The target was a single-stranded DNA-binding protein from Eubacteriales, possibly one domain of it. The site consisted of neighbouring strands and their loops, and the binder was an antibody Fv. All structures and binding outcomes described here were computed, and none was measured.

Target sequence: MNKIMLIGRLTRDPEIRYSTNDNNTAIARYTLAVNRPFRKNGEQQADFLPCIAFGKTAEFAEKYLAKGMRVAVEGRIQTGSYTVNADLKM

Starting heavy and light chains: VH: EVQLVESGGGLVQPKGSLKLSCAASGFTFSDYSMNWVRQAPGKGLEWVARIQSEFYKYATYYADSVKDRFTISRDDSQSMLYLQMNNLKTEDTAMYYCVRDPNEISPVPSEDDGFYWGQGTLVTVSA VL: DIQMTQSTSSLSASLGDRVTISCRASQDIKKEFNWYQQKPDGTVKVLIYYADKLQSGVPSRFSGSGSGTDYSLTISNLEQEDIATYFCQQIFKLPLTFGGGTKLEIK

The two are predicted to dock like this:
């Protein structure tokens, strides 16, 4: 089982591309800022997690997600990267 | 450093056969779909064939002009791309380029998110 | 098949000029569109990908714009090394198709 759930804010608008290999399947890329549980020197710390989405999830991200939005996502982790599907739950 | 080096071009008679090779280095070859693109003398560029990456299960696609005569293949263990050309015609005379697709599977955008081109190998089909 | 049209086949300009090369697609290609430079020795490299993104290592005097069916490449402050043929390409659908090219010469 390879499952991850994240809540964080988009650092910028998603970047959208259309696959040259899969009948124009949408590909969306975005980065989530996810707060760490502990402050360091009184400062809030965050992890910046790059995400990729495909198909309808990518189209949703392009159409509805924007910089600064707080979103909940679920997906799986890839070696050397992260792959996350966006479900907007707030 | 990314490199694509084509070889196997030469002079061949009509209805003959030739096999082109492309040696790849400097990147994880199995992550990328690969293409052949050709340019006839004094003419524009024409896409010839694609073989998809391992992620897309190595599906192959051909331009109508070469379908059933050309076969694209790859060997990921040796980082090699091939083009088997059969029943060659004079209109197949061209410079043939090995061309790498962008990476579609990494969440991190690549610096080289365009197509990367080799130097080409010349094929001349003449009676 | 998607047709790519570069209406200007050759272009002559002076050093330091700004030139613009146009390319039109026969249908909306959603910015899945690249510009290439082909040097006289046959070497091809990407200049612009996704219509307006500058490839790493390409001088900032190159820029791209456009969406839908109409795209353009702008070269500002033209230099001697810019003597080349410039091709557009759509990467939206197979077969991948290219414009006819625009040969740039410097007076």
């Amino acid at each position: 089982m390879n499952k991850i759930m994240l809540i964080g804010r988009l650092t910028r608008d998603p970047e959208i591309r259309y696959s040259t290999n899969d009948n124009n399947t949408a590909i969306a890329r975005y980065t989530l800022a996810v707060n760490r549980p502990f402050r360091k020197n009184g400062e809030q710390q965050a992890d910046f997690l790059p995400c990729i989405a495909f198909g309808k999830t990518a189209e949703f991200a392009e159409k509805y997600l924007a910089k600064g939005m707080r979103v909940a996502v679920e997906g799986r982790i890839q070696t050397g990267s992260y792959t996350v599907n966006a479900d907007l739950k707030m | 450093e990314v490199q694509l080096v084509e070889s196997g071009g030469g002079l061949v008679q009509p209805k003959g056969s030739l096999k082109l090779s492309c040696a790849a280095s400097g990147f994880t070859f199995s992550d990328y779909s690969m293409n052949w693109v050709r340019q006839a003398p004094g003419k524009g560029l024409e896409w010839v064939a694609r073989i998809q990456s391992e992620f897309y299960k190595y599906a192959t696609y051909y331009a109508d002009s070469v379908k059933d005569r050309f076969t694209i293949s790859r060997d990921d263990s040796q980082s090699m791309l091939y083009l088997q050309m059969n029943n060659l015609k004079t209109e197949d005379t061209a410079m043939y380029y090995c061309v790498r697709d962008p990476n579609e599977i990494s969440p991190v955008p690549s610096e080289d998110d365009g197509f990367y081109w080799g130097q080409g190998t010349l094929v001349t089909v003449s009676a | 098949d998607i047709q790519m049209t570069q209406s200007t086949s050759s272009l002559s300009a002076s050093l330091g000029d700004r030139v613009t090369i146009s390319c039109r697609a026969s249908q909306d290609i959603k910015k899945e569109f690249n510009w290439y430079q082909q040097k006289p020795d046959g070497t091809v490299k990407v200049l612009i990908y996704y219509a307006d993104k500058l490839q790493s290592g390409v001088p900032s005097r190159f820029s791209g714009s456009g969406s839908g069916t109409d795209y353009s490449l702008t070269i500002s402050n033209l230099e001697q090394e810019d003597i080349a043929t410039y091709f557009c390409q759509q990467i939206f659908k197979l077969p991948l198709t290219f414009g006819g090219g625009t040969k740039l010469e410097i007076k």

Numbering is sequential along each chain. In the starting design, the first reference, heavy Ser33, Arg50, Gln52, Asp101 and Glu104 hydrogen-bonded to the target loop spanning Ser19 to Asn21. Heavy CDR-H3 also reached target Arg29 and Pro50 to Ile52, while the light chain covered target Arg17 and Tyr18.

The first candidate, heavy Arg50 to Lys with heavy Asp101 to Asn, was a far poorer predicted binder. Arg50 had hydrogen-bonded to the backbone of target Thr20, and Asp101 to target Asn21. No reliable pose emerged, suggesting that even conservative changes could upset this polar network.

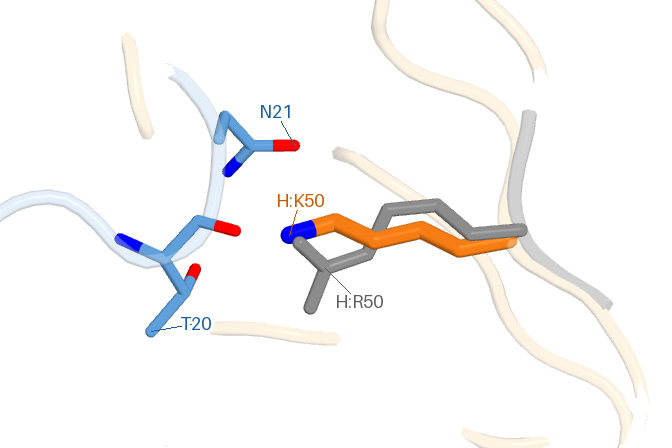
Heavy Arg50 to Lys, overlaid on the reference pose near target Thr20 and Asn21, with the old side chain gray, the new one orange and target residues blue. Only one of the repeated predictions is pictured each time, with dashes for its possible hydrogen bonds; the description keeps to bonds found in a majority of the models.

Heavy Arg50 to Tyr with light Lys30 to Ile was predicted to be severely damaging. The complex could not be modelled with confidence. Tyrosine may have been unable to reproduce arginine's bond to target Thr20, or isoleucine the packing of lysine against target Tyr18.

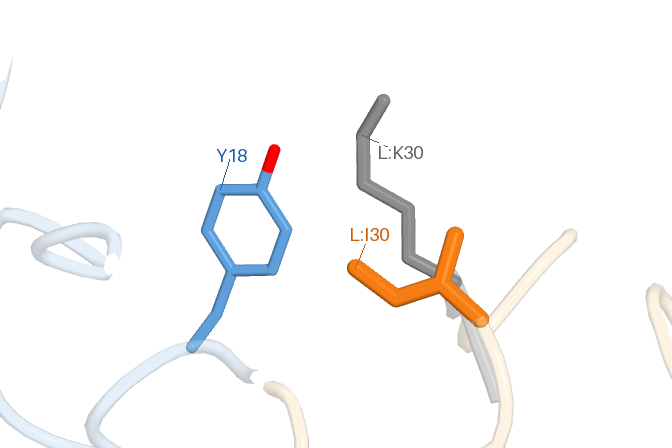
Light Lys30 to Ile beside target Tyr18.

Combining heavy Arg50 to Gln with heavy Pro107 to Asn gave a much poorer predicted binder. Its placement was uncertain. Besides removing the arginine, it put a polar amide where proline had rested on target Pro50, Cys51, Ile52, Ser81 and Tyr82, plausibly a poor match for that largely nonpolar patch.

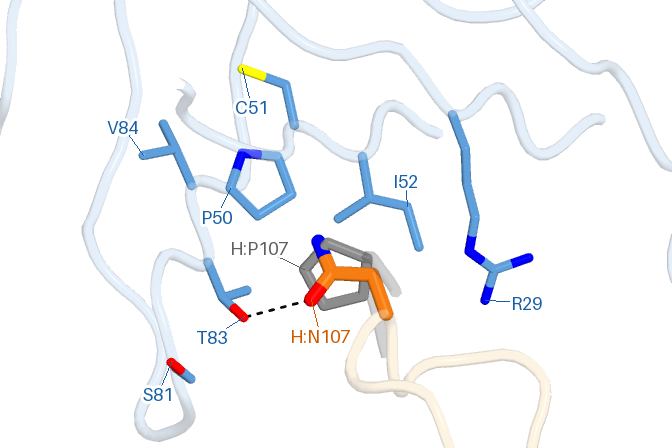
Heavy Pro107 to Asn near target Pro50, Cys51, Ile52 and Ser81.

Heavy Tyr56 to Thr and light Glu32 to Val were together predicted to be highly damaging. Tyr56 had lain against target Asn21 and Asp22, and Glu32 had formed a salt bridge with target Arg17 and a hydrogen bond to the Tyr18 backbone. No dependable pose resulted, perhaps because the shorter, branched replacements could not reach these residues.

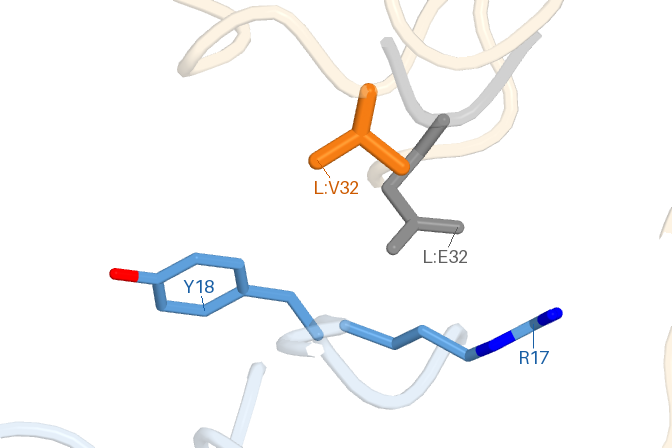
Light Glu32 to Val beside target Arg17 and Tyr18.

A candidate with heavy Ser106 to Asn, heavy Pro107 to Ala, light Glu32 to Met and light Ile91 to Val was a better predicted binder and became the reference. Asn106 kept the backbone bond to target Arg29, and Ala107 still touched target Pro50 to Ile52, though no longer Ser81 or Tyr82. Met32 gave up glutamate's polar bonds but retained packing on target Arg17 and Tyr18, so the salt bridge was dispensable here. Val91 only grazed the target. These contacts did not account for the gain.

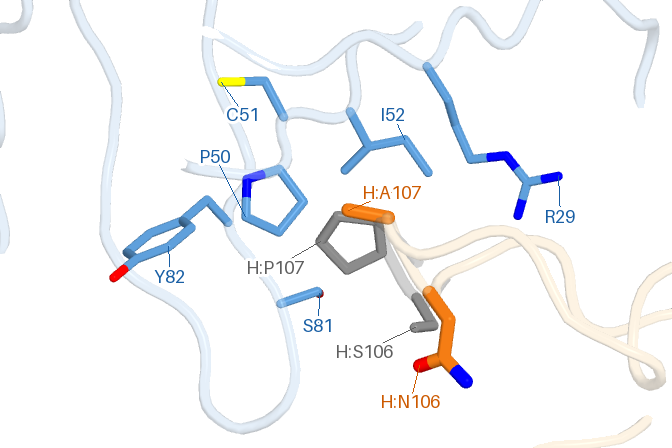
Heavy Pro107 to Ala and Ser106 to Asn near target Arg29, Pro50, Cys51 and Ile52.

Heavy Glu104 to Gln with heavy Ile105 to Thr yielded a far poorer predicted binder, with no trustworthy pose. Glu104 had hydrogen-bonded to target Ser19, Thr20 and Asn21, whereas Ile105 had made only marginal contact. Disturbance of the glutamate's bonds was a possible cause, although the pair was not separated.

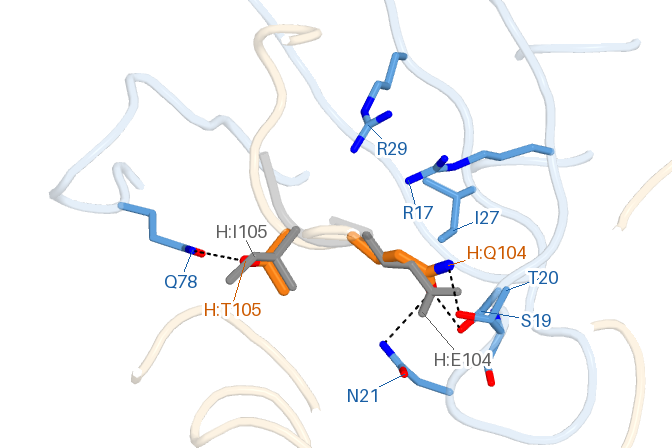
Heavy Glu104 to Gln and Ile105 to Thr near target Ser19, Thr20, Asn21 and Gln78.

Heavy Tyr56 to Trp with heavy Glu104 to Ser was predicted to be advantageous, and both were carried forward. Serine surrendered the glutamate's hydrogen bonds, and heavy Ser33 lost its bond to target Asn21. Trp56 lay against target Ser19, Thr25, Ile27 and Phe54, while heavy Phe55 gained contact with target Phe54 and heavy Tyr61 with target Asn21. The small serine may have made room for the indole, which took over packing on Ser19 and Ile27.

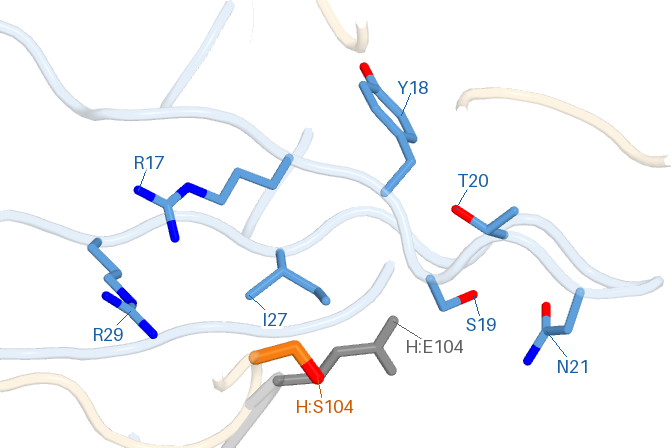
Heavy Glu104 to Ser near target Ser19, Thr20, Asn21 and Ile27.

Heavy Arg50 to Asn, heavy Phe55 to Val and light Val91 to Asp made a much poorer predicted binder. The model did not settle on a pose. Asparagine was probably too short for arginine's bonds to the target Ser19 and Thr20 backbone, valine offered target Phe54 less surface, and aspartate added a charge near target Thr20.

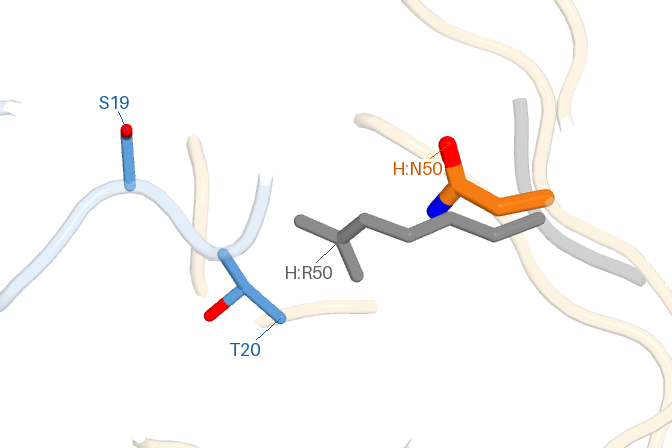
Heavy Arg50 to Asn, overlaid on the reference pose near target Ser19 and Thr20.

Severe damage was predicted for heavy Trp56 to Arg, heavy Asn106 to Glu and light Phe92 to Gly. No credible complex was obtained. Removing two rings probably cost the packing of Trp56 on target Ile27 and Phe54 and of Phe92 on target Tyr18 and Asn24.

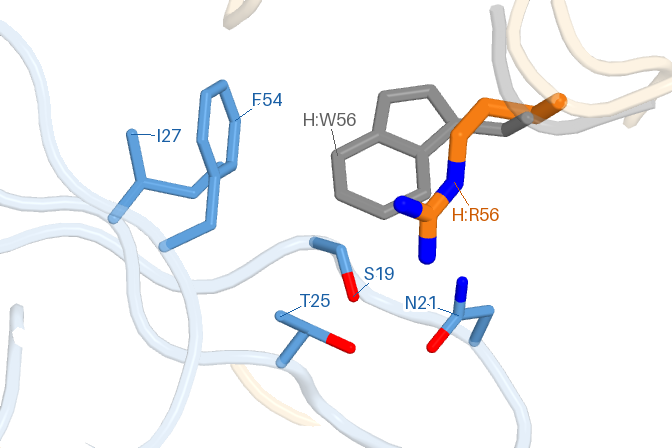
Heavy Trp56 to Arg, overlaid on the reference pose near target Thr25, Ile27 and Phe54.

Heavy Gln52 to His, Phe55 to Ile and Ser104 to Trp, with light Phe92 to Tyr, produced a far poorer predicted binder. Trp104 found new contacts with target Glu15, Arg17 and Arg29, and Tyr92 preserved the packing on target Tyr18. However, heavy positions 55 and 56 both lost target Phe54, suggesting that bulk at 104 or the missing ring at 55 had disrupted the aromatic cluster.

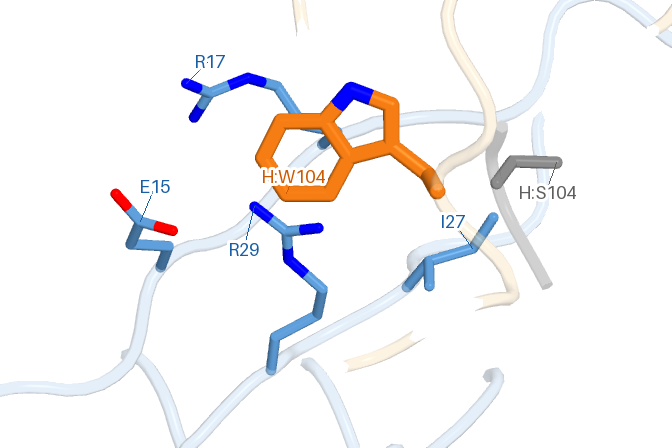
Heavy Ser104 to Trp among target Glu15, Arg17, Ile27 and Arg29.

The combination of heavy Arg50 to Asn, heavy Ile105 to Glu and light Lys30 to Ser was predicted to be very damaging. It could not be placed reliably. It shortened the side chains facing target Thr20 and Tyr18 and introduced a charge near nonpolar target Ile52 and Phe54, any of which could have contributed.

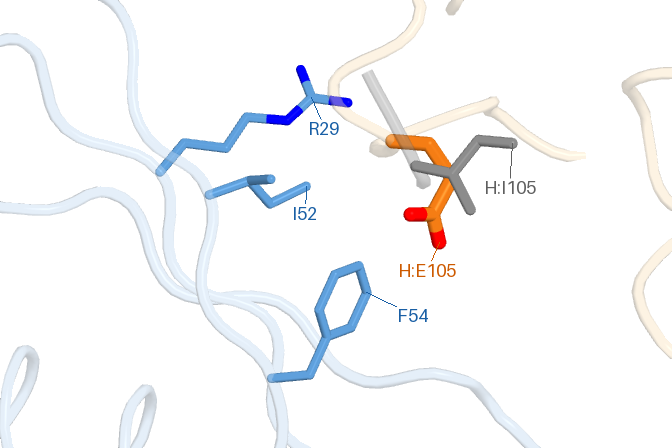
Heavy Ile105 to Glu, overlaid on the reference pose near target Arg29, Ile52 and Phe54.

With heavy Asn103 to Trp, Asn106 to Asp and Ala107 to Trp, plus light Phe92 to Trp, the design was a much poorer predicted binder. Its pose remained unresolved. Heavy 103 and 106 had bonded to target Arg29 through their backbones, and Ala107 had sat against target Pro50 to Ile52, so tryptophans may have crowded this close approach.

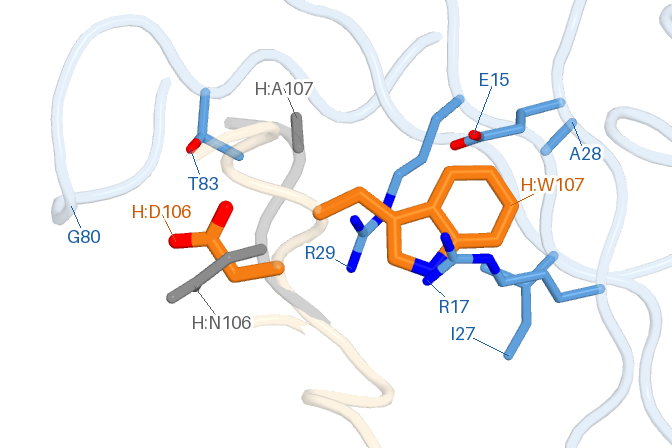
Heavy Ala107 to Trp and Asn106 to Asp, overlaid on the reference pose near target Arg29, Gly80 and Thr83.

Heavy Asn106 to Val with light Leu94 to Glu was predicted to be strongly damaging. Val106 kept the backbone bond to target Arg29 and added contact with Ser81, and Glu94 hydrogen-bonded to target Thr20. Yet heavy Arg50 shifted its bond from the Thr20 backbone to the side chain, and heavy Tyr61 left target Asn21 and Asp22. The new carboxylate may have unsettled the grip on this loop.

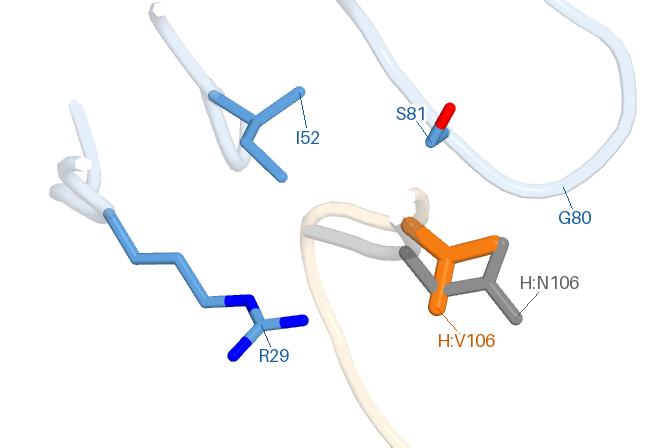
Heavy Asn106 to Val near target Arg29, Ile52 and Ser81.

Heavy Asn106 to Ser, heavy Glu111 to Pro and light Leu94 to Ile gave a better predicted binder, which became the reference. The restored Ser106 held the backbone bond to target Arg29. Ile94 only brushed target Thr20, which light Leu96 now contacted, and heavy Asp113 lost a salt bridge to target Arg29. Neither residue at heavy 111 touched the target consistently. Proline may have stiffened CDR-H3, but the contacts left the gain unexplained.

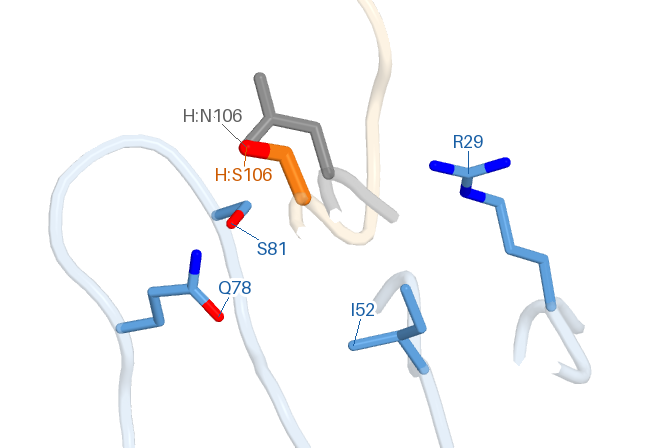
Heavy Asn106 to Ser near target Arg29, Ile52 and Ser81.

Heavy Arg50 to Gln with light Tyr50 to Arg was a far poorer predicted binder. Glutamine bonded to target Thr20 but lost arginine's bonds to the loop backbone, and heavy Gln52 released target Asn21. The new light-chain arginine displaced light Lys53 as the salt-bridge partner of target Glu15, but lay close to target Arg17 and Arg29, where repulsion was likely.

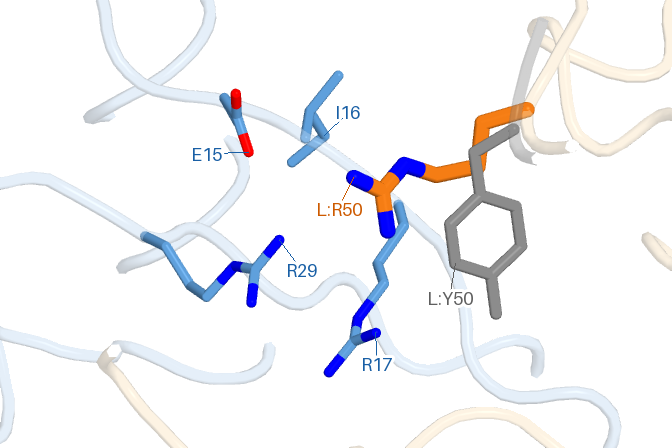
Light Tyr50 to Arg near target Glu15, Arg17 and Arg29.

Light Val91 to His with light Ile94 to Leu was predicted to be damaging. His91 retained the backbone bond to target Thr20, and Leu94 packed against that residue. Despite new polar contacts elsewhere, heavy Gln52 lost target Asn21 and heavy Tyr61 lost its bond to the target Asp22 backbone. The larger histidine may have nudged the loop away.

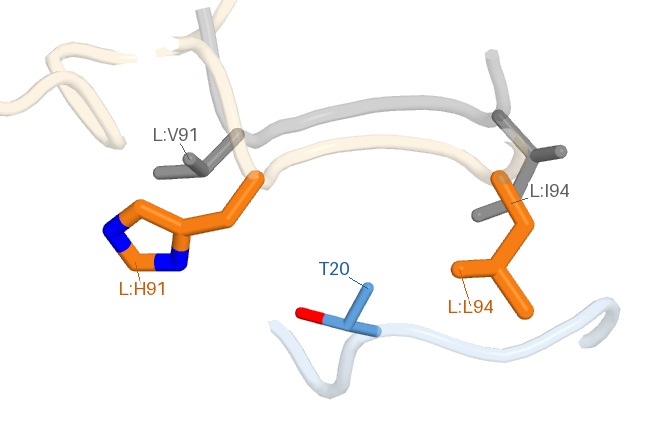
Light Val91 to His and Ile94 to Leu beside target Thr20.

The best design carried heavy Tyr56 to Trp, Glu104 to Ser, Pro107 to Ala and Glu111 to Pro, with light Glu32 to Met, Ile91 to Val and Leu94 to Ile. It was a far better predicted binder than the start, with a moderately confident interface.

Final sequences: VH: EVQLVESGGGLVQPKGSLKLSCAASGFTFSDYSMNWVRQAPGKGLEWVARIQSEFWKYATYYADSVKDRFTISRDDSQSMLYLQMNNLKTEDTAMYYCVRDPNSISAVPSPDDGFYWGQGTLVTVSA VL: DIQMTQSTSSLSASLGDRVTISCRASQDIKKMFNWYQQKPDGTVKVLIYYADKLQSGVPSRFSGSGSGTDYSLTISNLEQEDIATYFCQQVFKIPLTFGGGTKLEIK

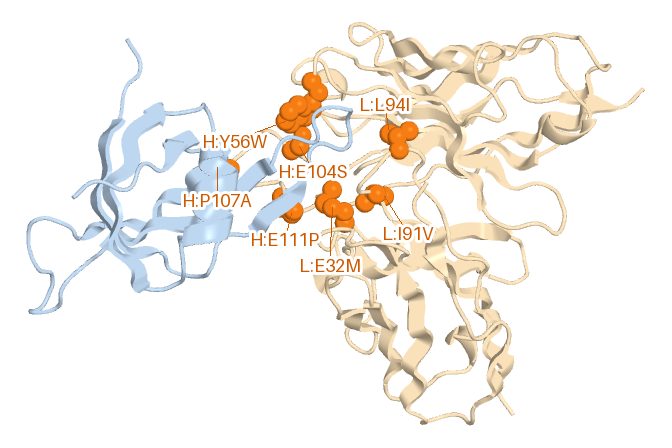
The final complex, with the target pale blue, the binder pale orange and side chains differing from the start as orange spheres.

Although no substitution was tested alone, the predictions favored holding the target loop from Ser19 to Asp22 with heavy Arg50, Gln52 and Tyr61, and covering target Ile27 and Phe54 with aromatic heavy Phe55 and Trp56 alongside a small residue at heavy 104. They favored compact residues at heavy 106 and 107, where CDR-H3 bonded to target Arg29 and rested on Pro50 to Ile52. Target Arg17 and Tyr18 suited the long or aromatic side chains of light Lys30, Met32, Tyr50 and Phe92, and target Thr20 suited aliphatic light 91 and 94. They disfavored candidates that replaced heavy Arg50, put tryptophan into CDR-H3, placed acids beside target Thr20 or added positive charge between target Arg17 and Arg29.